Minibinder substitutions against a Sporosarcina DinB family protein

The binder covers a surface of this Sporosarcina DinB family protein where helices, short strands and loops meet, presenting aromatic rings, histidines and charged side chains. The binder is a helical miniprotein of 87 residues. All structures and binding effects here are model predictions, not experimental findings.

Target sequence: MGEHIISGLQQYVQWVESLRALPEKDASMPYADGKWSPKEILMHMAEWDRFTLEERLPYMKDSSKVGEVLTDIPFNAFNAEAARKAKELTFDEIRIYAVDMRSRLLSDLAQLEEEQWDAPIRIGEFTITTRQYFADFIEHDKHHKMQIDSLQVI

Starting binder: SSSDKLREILDLLRRLKDDPSATDADVHEAARRLPGHVIAGGSEDDITQEEYEEVMRAYREARARGESPQDIARKLAEILQAIIEAR

In silico complex, binder last:
């Protein structure tokens, strides 16, 4: 049932909620020279959750769509758009949005049967399982968590 | 760091180029990890889209020529090493 993956994805929610302690001014500054700000990073993560919910999950949930090749999107442009959107919102708004997108994703994942977790999904040149797809999300969460948490060290 | 992830993949490819039991699936898995996970651009510091497309072009062309998993891994490792050294 993918319980380990769901548990890993759920830890993101608690972490994002903890970021309420990071003031807007600090969240708007790059985490390091030439890098994204916490606002840009979190919006980037939320937009990948939204994209997955809207464009990838339907193919994971529907066995009649097994074998369809999904497009590898132009991720530079996608990420730049997420960073642009972040500038139009407050950090509070982005945190709420990020939690909402992950919560919707988790709600859908809780409905998957074991067979669906190990079913293939085809993205561009690659075929992976739904389980591997979300294992990669857990690693992505950890990566960005390290970047943002570095700002909370005195 | 982002560099640590690219180095991990480079180390994997170097191991595969010398592994007589390496398969097409092993090389495929290593190449899959390059975008910084399935959610591509796993970090703004990871492989750029242009760098990723260079690696994937080499991968596709080597597969089309029927090159061995070891030879494909060698070629990808050379490209990835050059990408890391350019940073």
């Amino acid at each position: 049932m993918g319980e380990h993956i769901i548990s890993g994805l759920q830890q993101y929610v608690q972490w994002v909620e903890s970021l309420r302690a990071l003031p807007e001014k600090d969240a708007s500054m790059p985490y390091a020279d030439g890098k994204w700000s916490p606002k840009e990073i979190l919006m980037h993560m939320a937009e990948w959750d939204r994209f997955t919910l809207e464009e990838r999950l339907p193919y994971m949930k529907d066995s009649s769509k097994v074998g369809e090749v999904l497009t590898d999107i132009p991720f530079n442009a996608f990420n730049a758009e997420a960073a642009r959107k972040a500038k139009e919102l407050t950090f509070d708004e982005i945190r709420i949005y990020a939690v909402d997108m992950r919560s919707r994703l988790l709600s859908d994942l809780a409905q998957l049967e074991e067979e669906q977790w190990d079913a293939p999904i085809r993205i561009g040149e690659f075929t992976i399982t739904t389980r591997q797809y979300f294992a990669d999300f857990i690693e992505h969460d950890k990566h960005h968590k390290m970047q943002i948490d570095s700002l909370q060290v005195i | 760091s982002s560099s640590d992830k690219l180095r991990e993949i480079l180390d994997l490819l170097r191991r595969l180029k010398d592994d007589p039991s390496a398969t097409d699936a092993d090389v495929h898995e290593a190449a899959r990890r390059l975008p910084g996970h399935v959610i591509a651009g796993g970090s703004e510091d990871d492989i750029t889209q242009e760098e990723y497309e260079e690696v994937m072009r080499a991968y596709r062309e080597a597969r089309a020529r029927g090159e061995s998993p070891q030879d494909i891994a060698r070629k990808l490792a050379e490209i990835l090493q050059a990408i890391i050294e350019a940073r």

The binder meets the target through its second helix, its third helix and the loop between them. Each mutant is made from, and compared with, the incumbent, meaning the best design so far.

1. Leucine in place of Gly36 and valine in place of Ala40 (second helix), with aspartate in place of Ser43 and glutamine in place of Glu44 (loop), are computed to be favorable. Leu36 reaches the target's Asp136, where glycine had no steady contact. Val40 trades alanine's partners, target Trp48 and Phe75, for Tyr133, Asp136, Phe137 and His140. The old loop side chains only graze the target, whereas Asp43 hydrogen-bonds to its His143 and Gln147, and Gln44 to the backbone of its Gly34 and Trp36. Better filling and polar anchoring may both contribute. All four substitutions are carried forward.

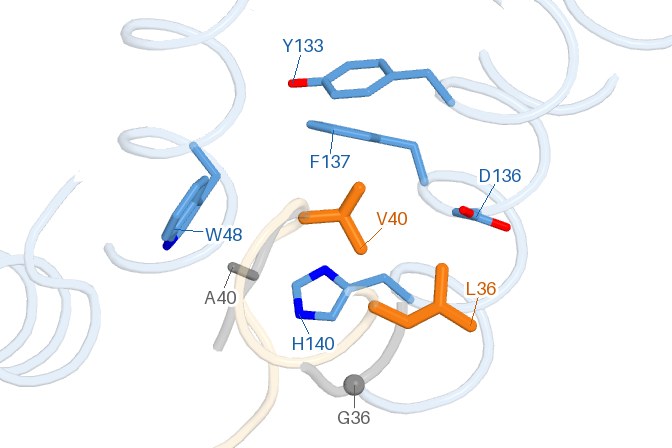
Val40 and Leu36 near target Trp48, Tyr133, Asp136, Phe137 and His140, with the old binder laid onto the new pose; old side chains are gray, new ones orange and target residues blue. Here and below, any dashes link polar atoms that lie close in one sampled model; a bond that most other predictions lack is treated as absent in the text.

2. Serine in place of Asp43, a reversion in the loop, is strongly disfavored by the calculation. Aspartate hydrogen-bonds to target His143 and Gln147 and lies against His144; with serine, no reliable binding pose emerges. The shorter, uncharged side chain probably cannot span these partners. Asp43 stays.

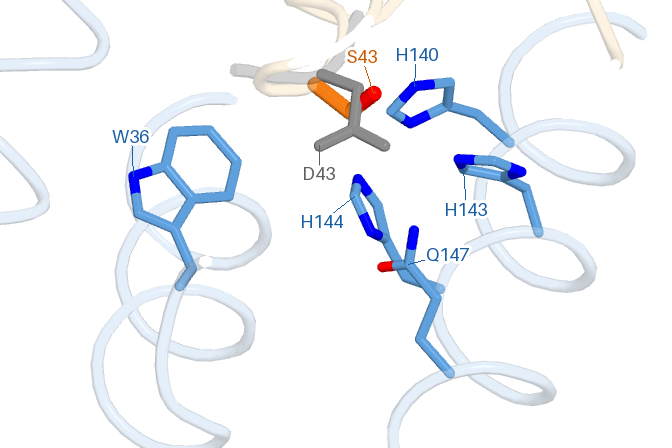
Serine in place of Asp43, near target His143, His144 and Gln147.

3. Histidine in place of Lys5, arginine in place of Val40, glutamine in place of Asp43 and phenylalanine in place of Met56 are predicted to be highly deleterious. The mutant cannot be placed with confidence. Lys5, in the first helix, has no steady target contact, and Met56, in the third, rests on target Phe126. Burying arginine at valine's largely aromatic site and losing the Asp43 carboxylate are plausible but unseparated causes.

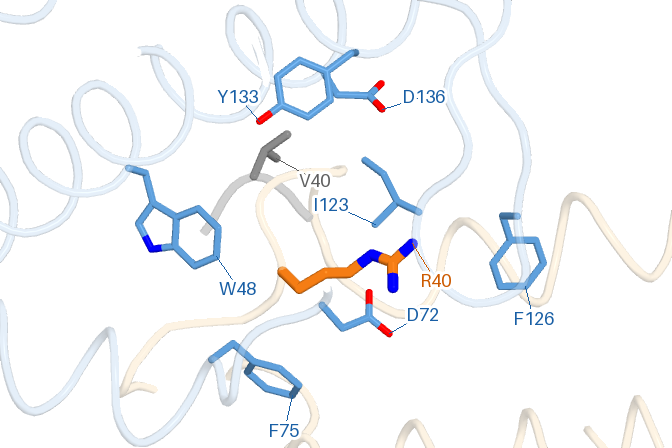
Arginine in place of Val40, laid onto the earlier pose, near target Trp48, Phe75, Tyr133 and Asp136.

4. Lysine in place of both His28 and Tyr52, glycine in place of Ala31 and aspartate in place of Gln44 are computed to be very unfavorable, leaving the pose uncertain. In the incumbent, second-helix His28 and Ala31 touch target Phe126, and third-helix Tyr52 touches Phe75. The mutant may weaken both contacts, while aspartate is shorter than Gln44 and cannot donate hydrogen bonds to the target's backbone.

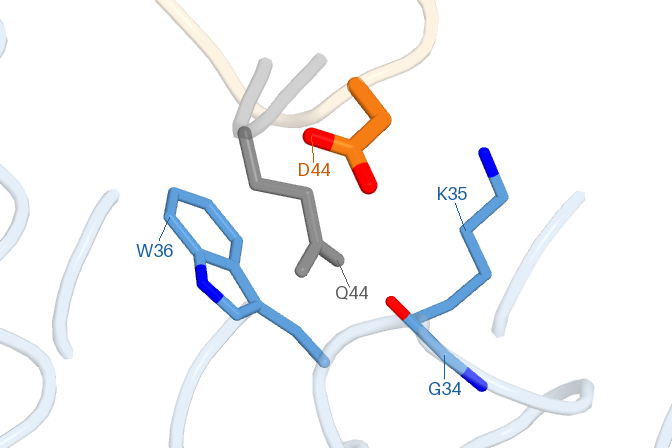
Aspartate in place of Gln44, near target Gly34, Lys35 and Trp36.

5. With tyrosine in place of Arg60 in the third helix, the calculation strongly disfavors the mutant. Arginine lies along target Glu125 and forms a salt bridge with it. Tyrosine has no positive charge to offer, and no dependable pose is found, suggesting that this pairing helps hold the binder in position. Arg60 is retained.

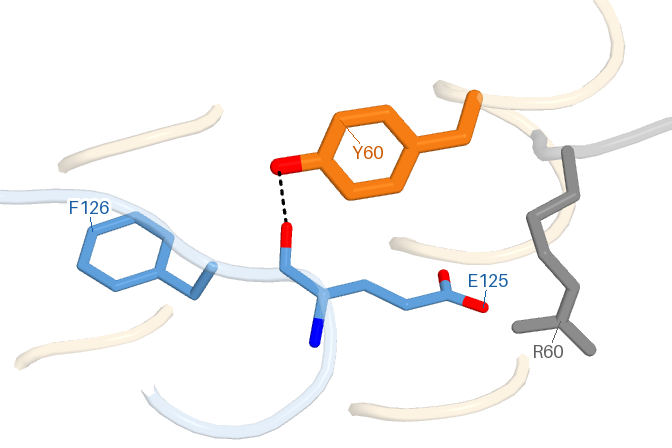
Tyrosine in place of Arg60, near target Glu125 and Phe126.

6. Serine in place of Ala31 in the second helix is predicted to be neutral. Both small side chains rest against target Phe126, and the hydroxyl finds no new partner. The incumbent keeps alanine.

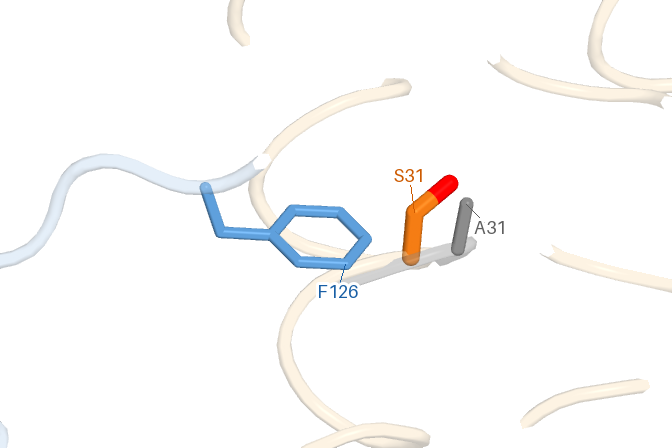
Serine in place of Ala31, beside target Phe126.

7. Threonine in place of Pro35, also in the second helix, is strongly favored by the calculation. Either residue touches target Phe126, so that contact does not explain the gain. Threonine restores the backbone NH that proline lacks, which may let the helix settle differently. Binder Arg32 gains a hydrogen bond to target Gln132, Leu36 reaches Ile128, and the Ile47 backbone bonds to Asn76. Binder Gly42 and Asp45 lose their links to target His44 and Lys35, respectively. This mutant becomes the incumbent.

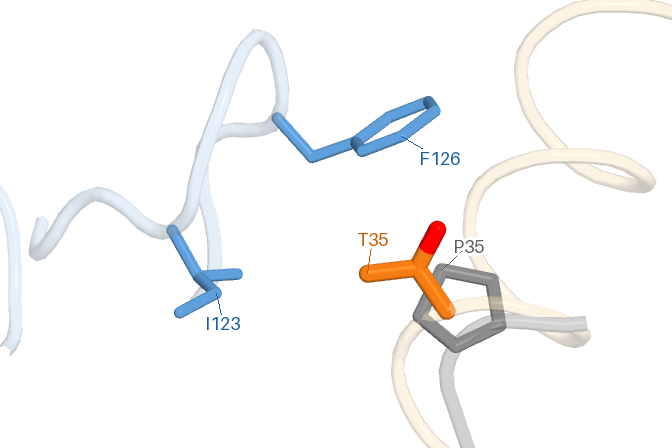
Threonine in place of Pro35, near target Ile123 and Phe126.

8. Alanine in place of Ile39 in the second helix leaves predicted binding about the same. The backbone hydrogen bond to target Arg56 and the contact with Ile123 survive, while the contact with Tyr133 goes. Elsewhere, binder Ile47 picks up target Phe75 and Arg32 loses its bond to Gln132. Isoleucine's bulk appears dispensable, though the incumbent keeps it.

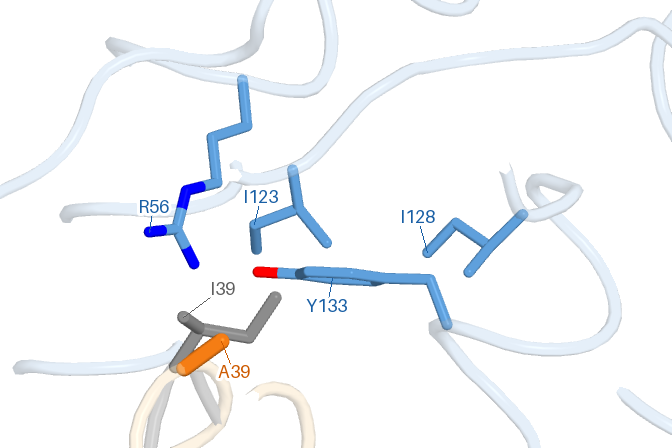
Alanine in place of Ile39, near target Arg56, Ile123 and Tyr133.

9. Alanine in place of Ser1, histidine in place of both Arg32 and Gly41, and arginine in place of Thr48 are predicted to be highly deleterious. No convincing complex results. Ser1 and Thr48 have little or no target contact, but second-helix Arg32 lies across target Phe126 and Ile128 and bonds to Gln132. Gly41 bonds to target Asn79 through its backbone. Histidine may be too short at position 32 or too bulky at 41.

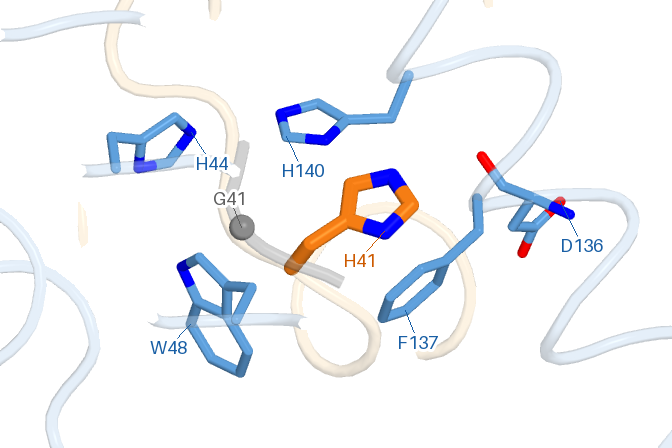
Histidine in place of Gly41, near target His44, Trp48, Phe137 and His140.

10. Arginine in place of His28 in the second helix is computed to make little difference. It keeps the contact with target Phe126 and adds a hydrogen bond to the Glu125 backbone, while binder Val40 loses touch with target His140. The changes may offset each other, and His28 stays.

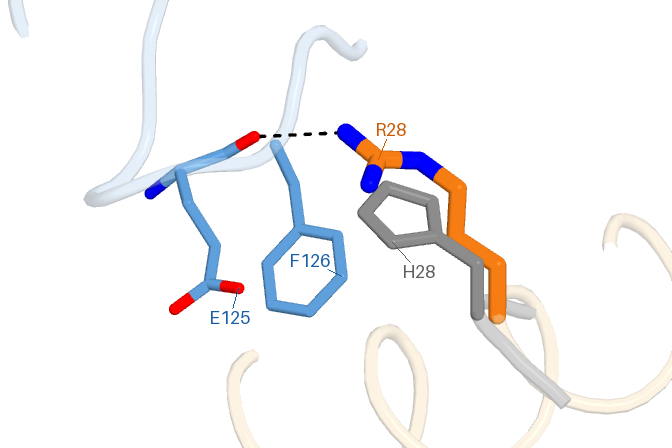
Arginine in place of His28, near target Glu125 and Phe126.

11. Histidine in place of Leu36, methionine in place of both Gly41 and Gln49, and arginine in place of Met56 are strongly disfavored by the calculation, which settles on no trustworthy pose. The mutant puts polar groups where Leu36 meets target Ile128 and Tyr133 and where Met56 meets Phe126. It also adds bulk to the loop and removes the third-helix Gln49 amide, suited to bonding with the target's Phe75 backbone. Any of these could be responsible.

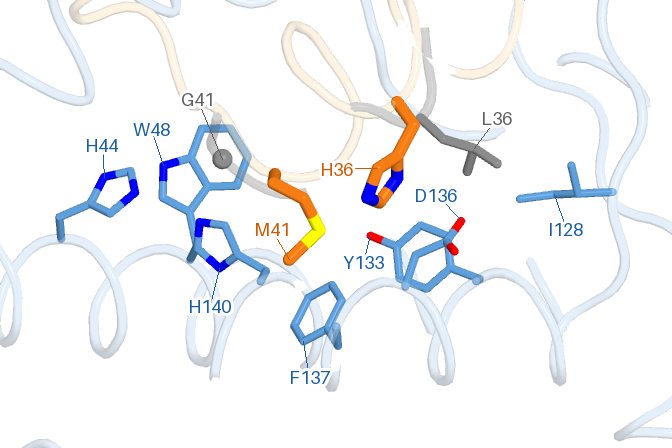
Methionine in place of Gly41 and histidine in place of Leu36, near target His44, Trp48, Ile128, Tyr133 and His140.

12. Isoleucine in place of Ala31, with arginine in place of Gln49, valine in place of Tyr59 and lysine in place of Arg60 in the third helix, is computed to be very unfavorable. Arg49 gains a salt bridge to target Asp72, and binder Arg32 one to Asp136. However, positions 28, 31 and 32 all leave target Phe126, and neither Val59 nor Lys60 holds Glu125, despite lysine's charge. These losses appear to outweigh the gains, although no single substitution can be blamed.

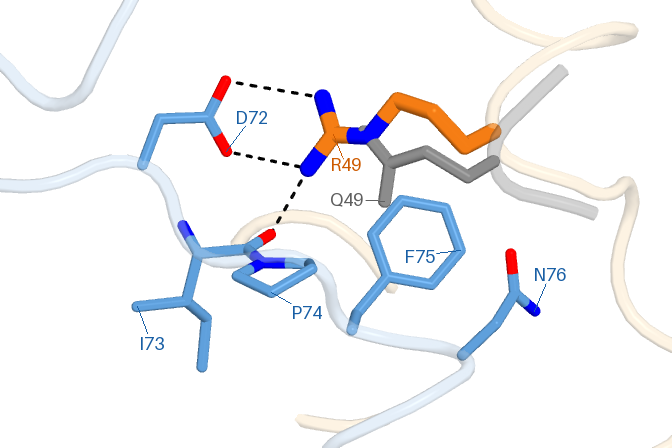
Arginine in place of Gln49, near target Asp72, Ile73, Phe75 and Asn76.

13. Threonine in place of Ile39, glutamate in place of Asp43, and glutamine in place of both Ile47 and Arg60 are predicted to be highly deleterious. The binder's placement becomes uncertain. Loop residue Ile47 bonds to target Asn76 through its backbone, and position 39 tolerates alanine. Suspicion therefore falls on the longer acid facing target His143 and Gln147, and on the lost charge opposite Glu125.

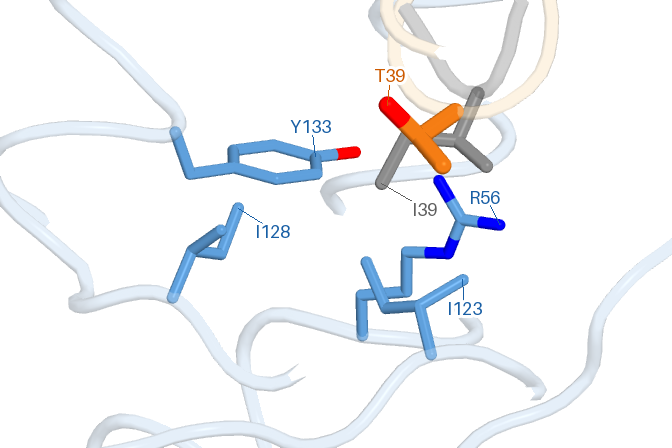
Threonine in place of Ile39, near target Arg56, Ile123 and Tyr133.

14. For serine in place of Thr48 in the loop, the predicted effect is neutral. Both residues only brush target Phe75 and Asn76, so the missing methyl probably matters little. Binder Asp43 slips off target His144 without evident cost. The incumbent is unchanged.

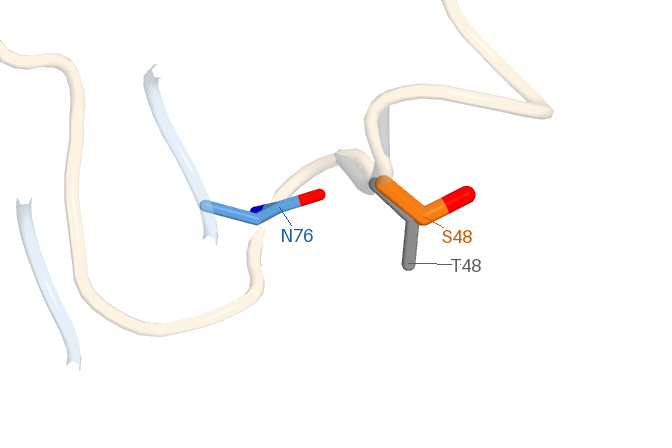
Serine in place of Thr48, beside target Asn76.

15. Aspartate in place of Ile39, serine in place of Gly41, and tyrosine in place of both Gln44 and Thr48 are strongly disfavored by the calculation. Asp39 forms a salt bridge with target Arg56 but sits close to the like-charged Asp72. Ser41 bonds to target His140 instead of Asn79, Tyr44 abandons the target's Gly34–Trp36 loop for His140 and His143, and Tyr48 makes no steady contact. Repulsion and a rearranged binder loop could each contribute.

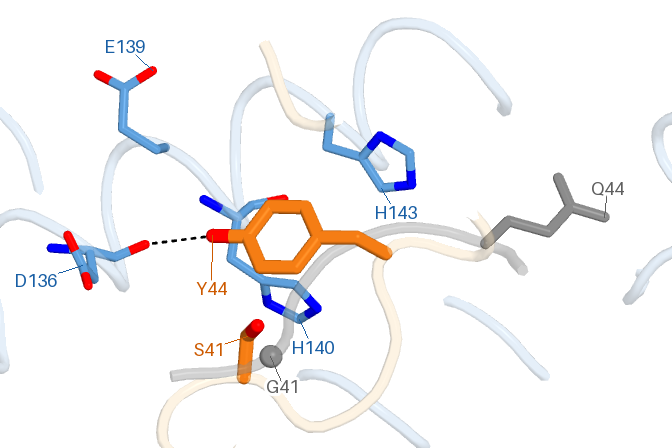
Tyrosine in place of Gln44 and serine in place of Gly41, near target Asp136, Glu139, His140 and His143, with the old binder laid onto the new pose.

16. Methionine in place of Ile39 is predicted to be neutral. It keeps the backbone bond to target Arg56 and the contact with Ile123, exchanging Tyr133 for Asp72. Binder Arg32 and Val40 lose their links to target Gln132 and His140, respectively. As with alanine, the site seems to accept nonpolar side chains of different sizes. Ile39 stays.

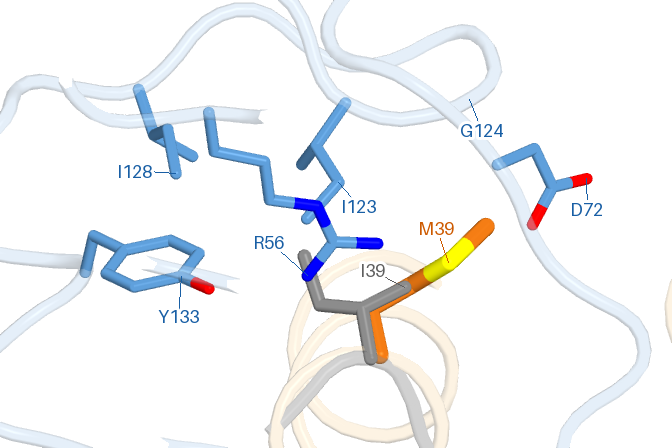
Methionine in place of Ile39, near target Arg56, Asp72, Ile123 and Tyr133.

The best design overall is mutant 7, carrying Thr35, Leu36, Val40, Asp43 and Gln44. It is computed to be far more favorable than the starting binder, and its interface is predicted with confidence.

Final binder: SSSDKLREILDLLRRLKDDPSATDADVHEAARRLTLHVIVGGDQDDITQEEYEEVMRAYREARARGESPQDIARKLAEILQAIIEAR

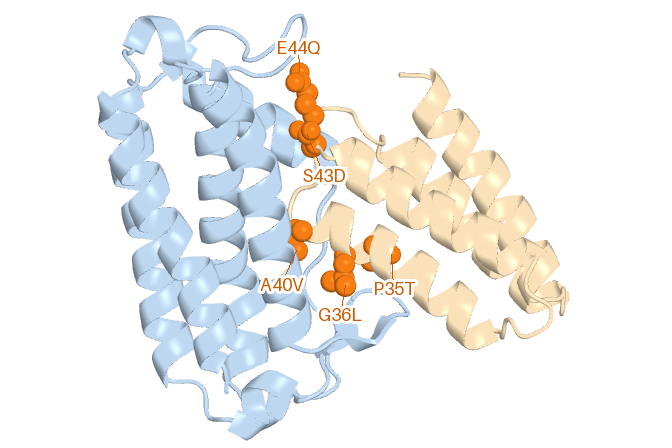
The final complex, with the target pale blue, the binder pale orange and side chains that differ from the start as orange spheres.

Single substitutions give the clearest guide to this target. The predictions favor aspartate at binder position 43 facing target His143 and Gln147, arginine at 60 paired with Glu125, and threonine over proline at 35 beside Phe126.

On the less certain evidence of combined substitutions, they favor nonpolar Leu36 and Val40 on the target's patch around Tyr133, Gln44 at its Gly34–Trp36 backbone, and glycine at 41. Binder Arg32 and Met56 cover target Phe126, while Gln49 and Tyr52 hold Phe75. There is latitude for histidine or arginine at 28, alanine or serine at 31, various nonpolar residues at 39, and threonine or serine at 48.

The predictions argue against giving up Asp43 or Arg60 and, more tentatively, against charges on the nonpolar contacts, bulk at 31 or 41, and new salt bridges gained at the expense of existing contacts.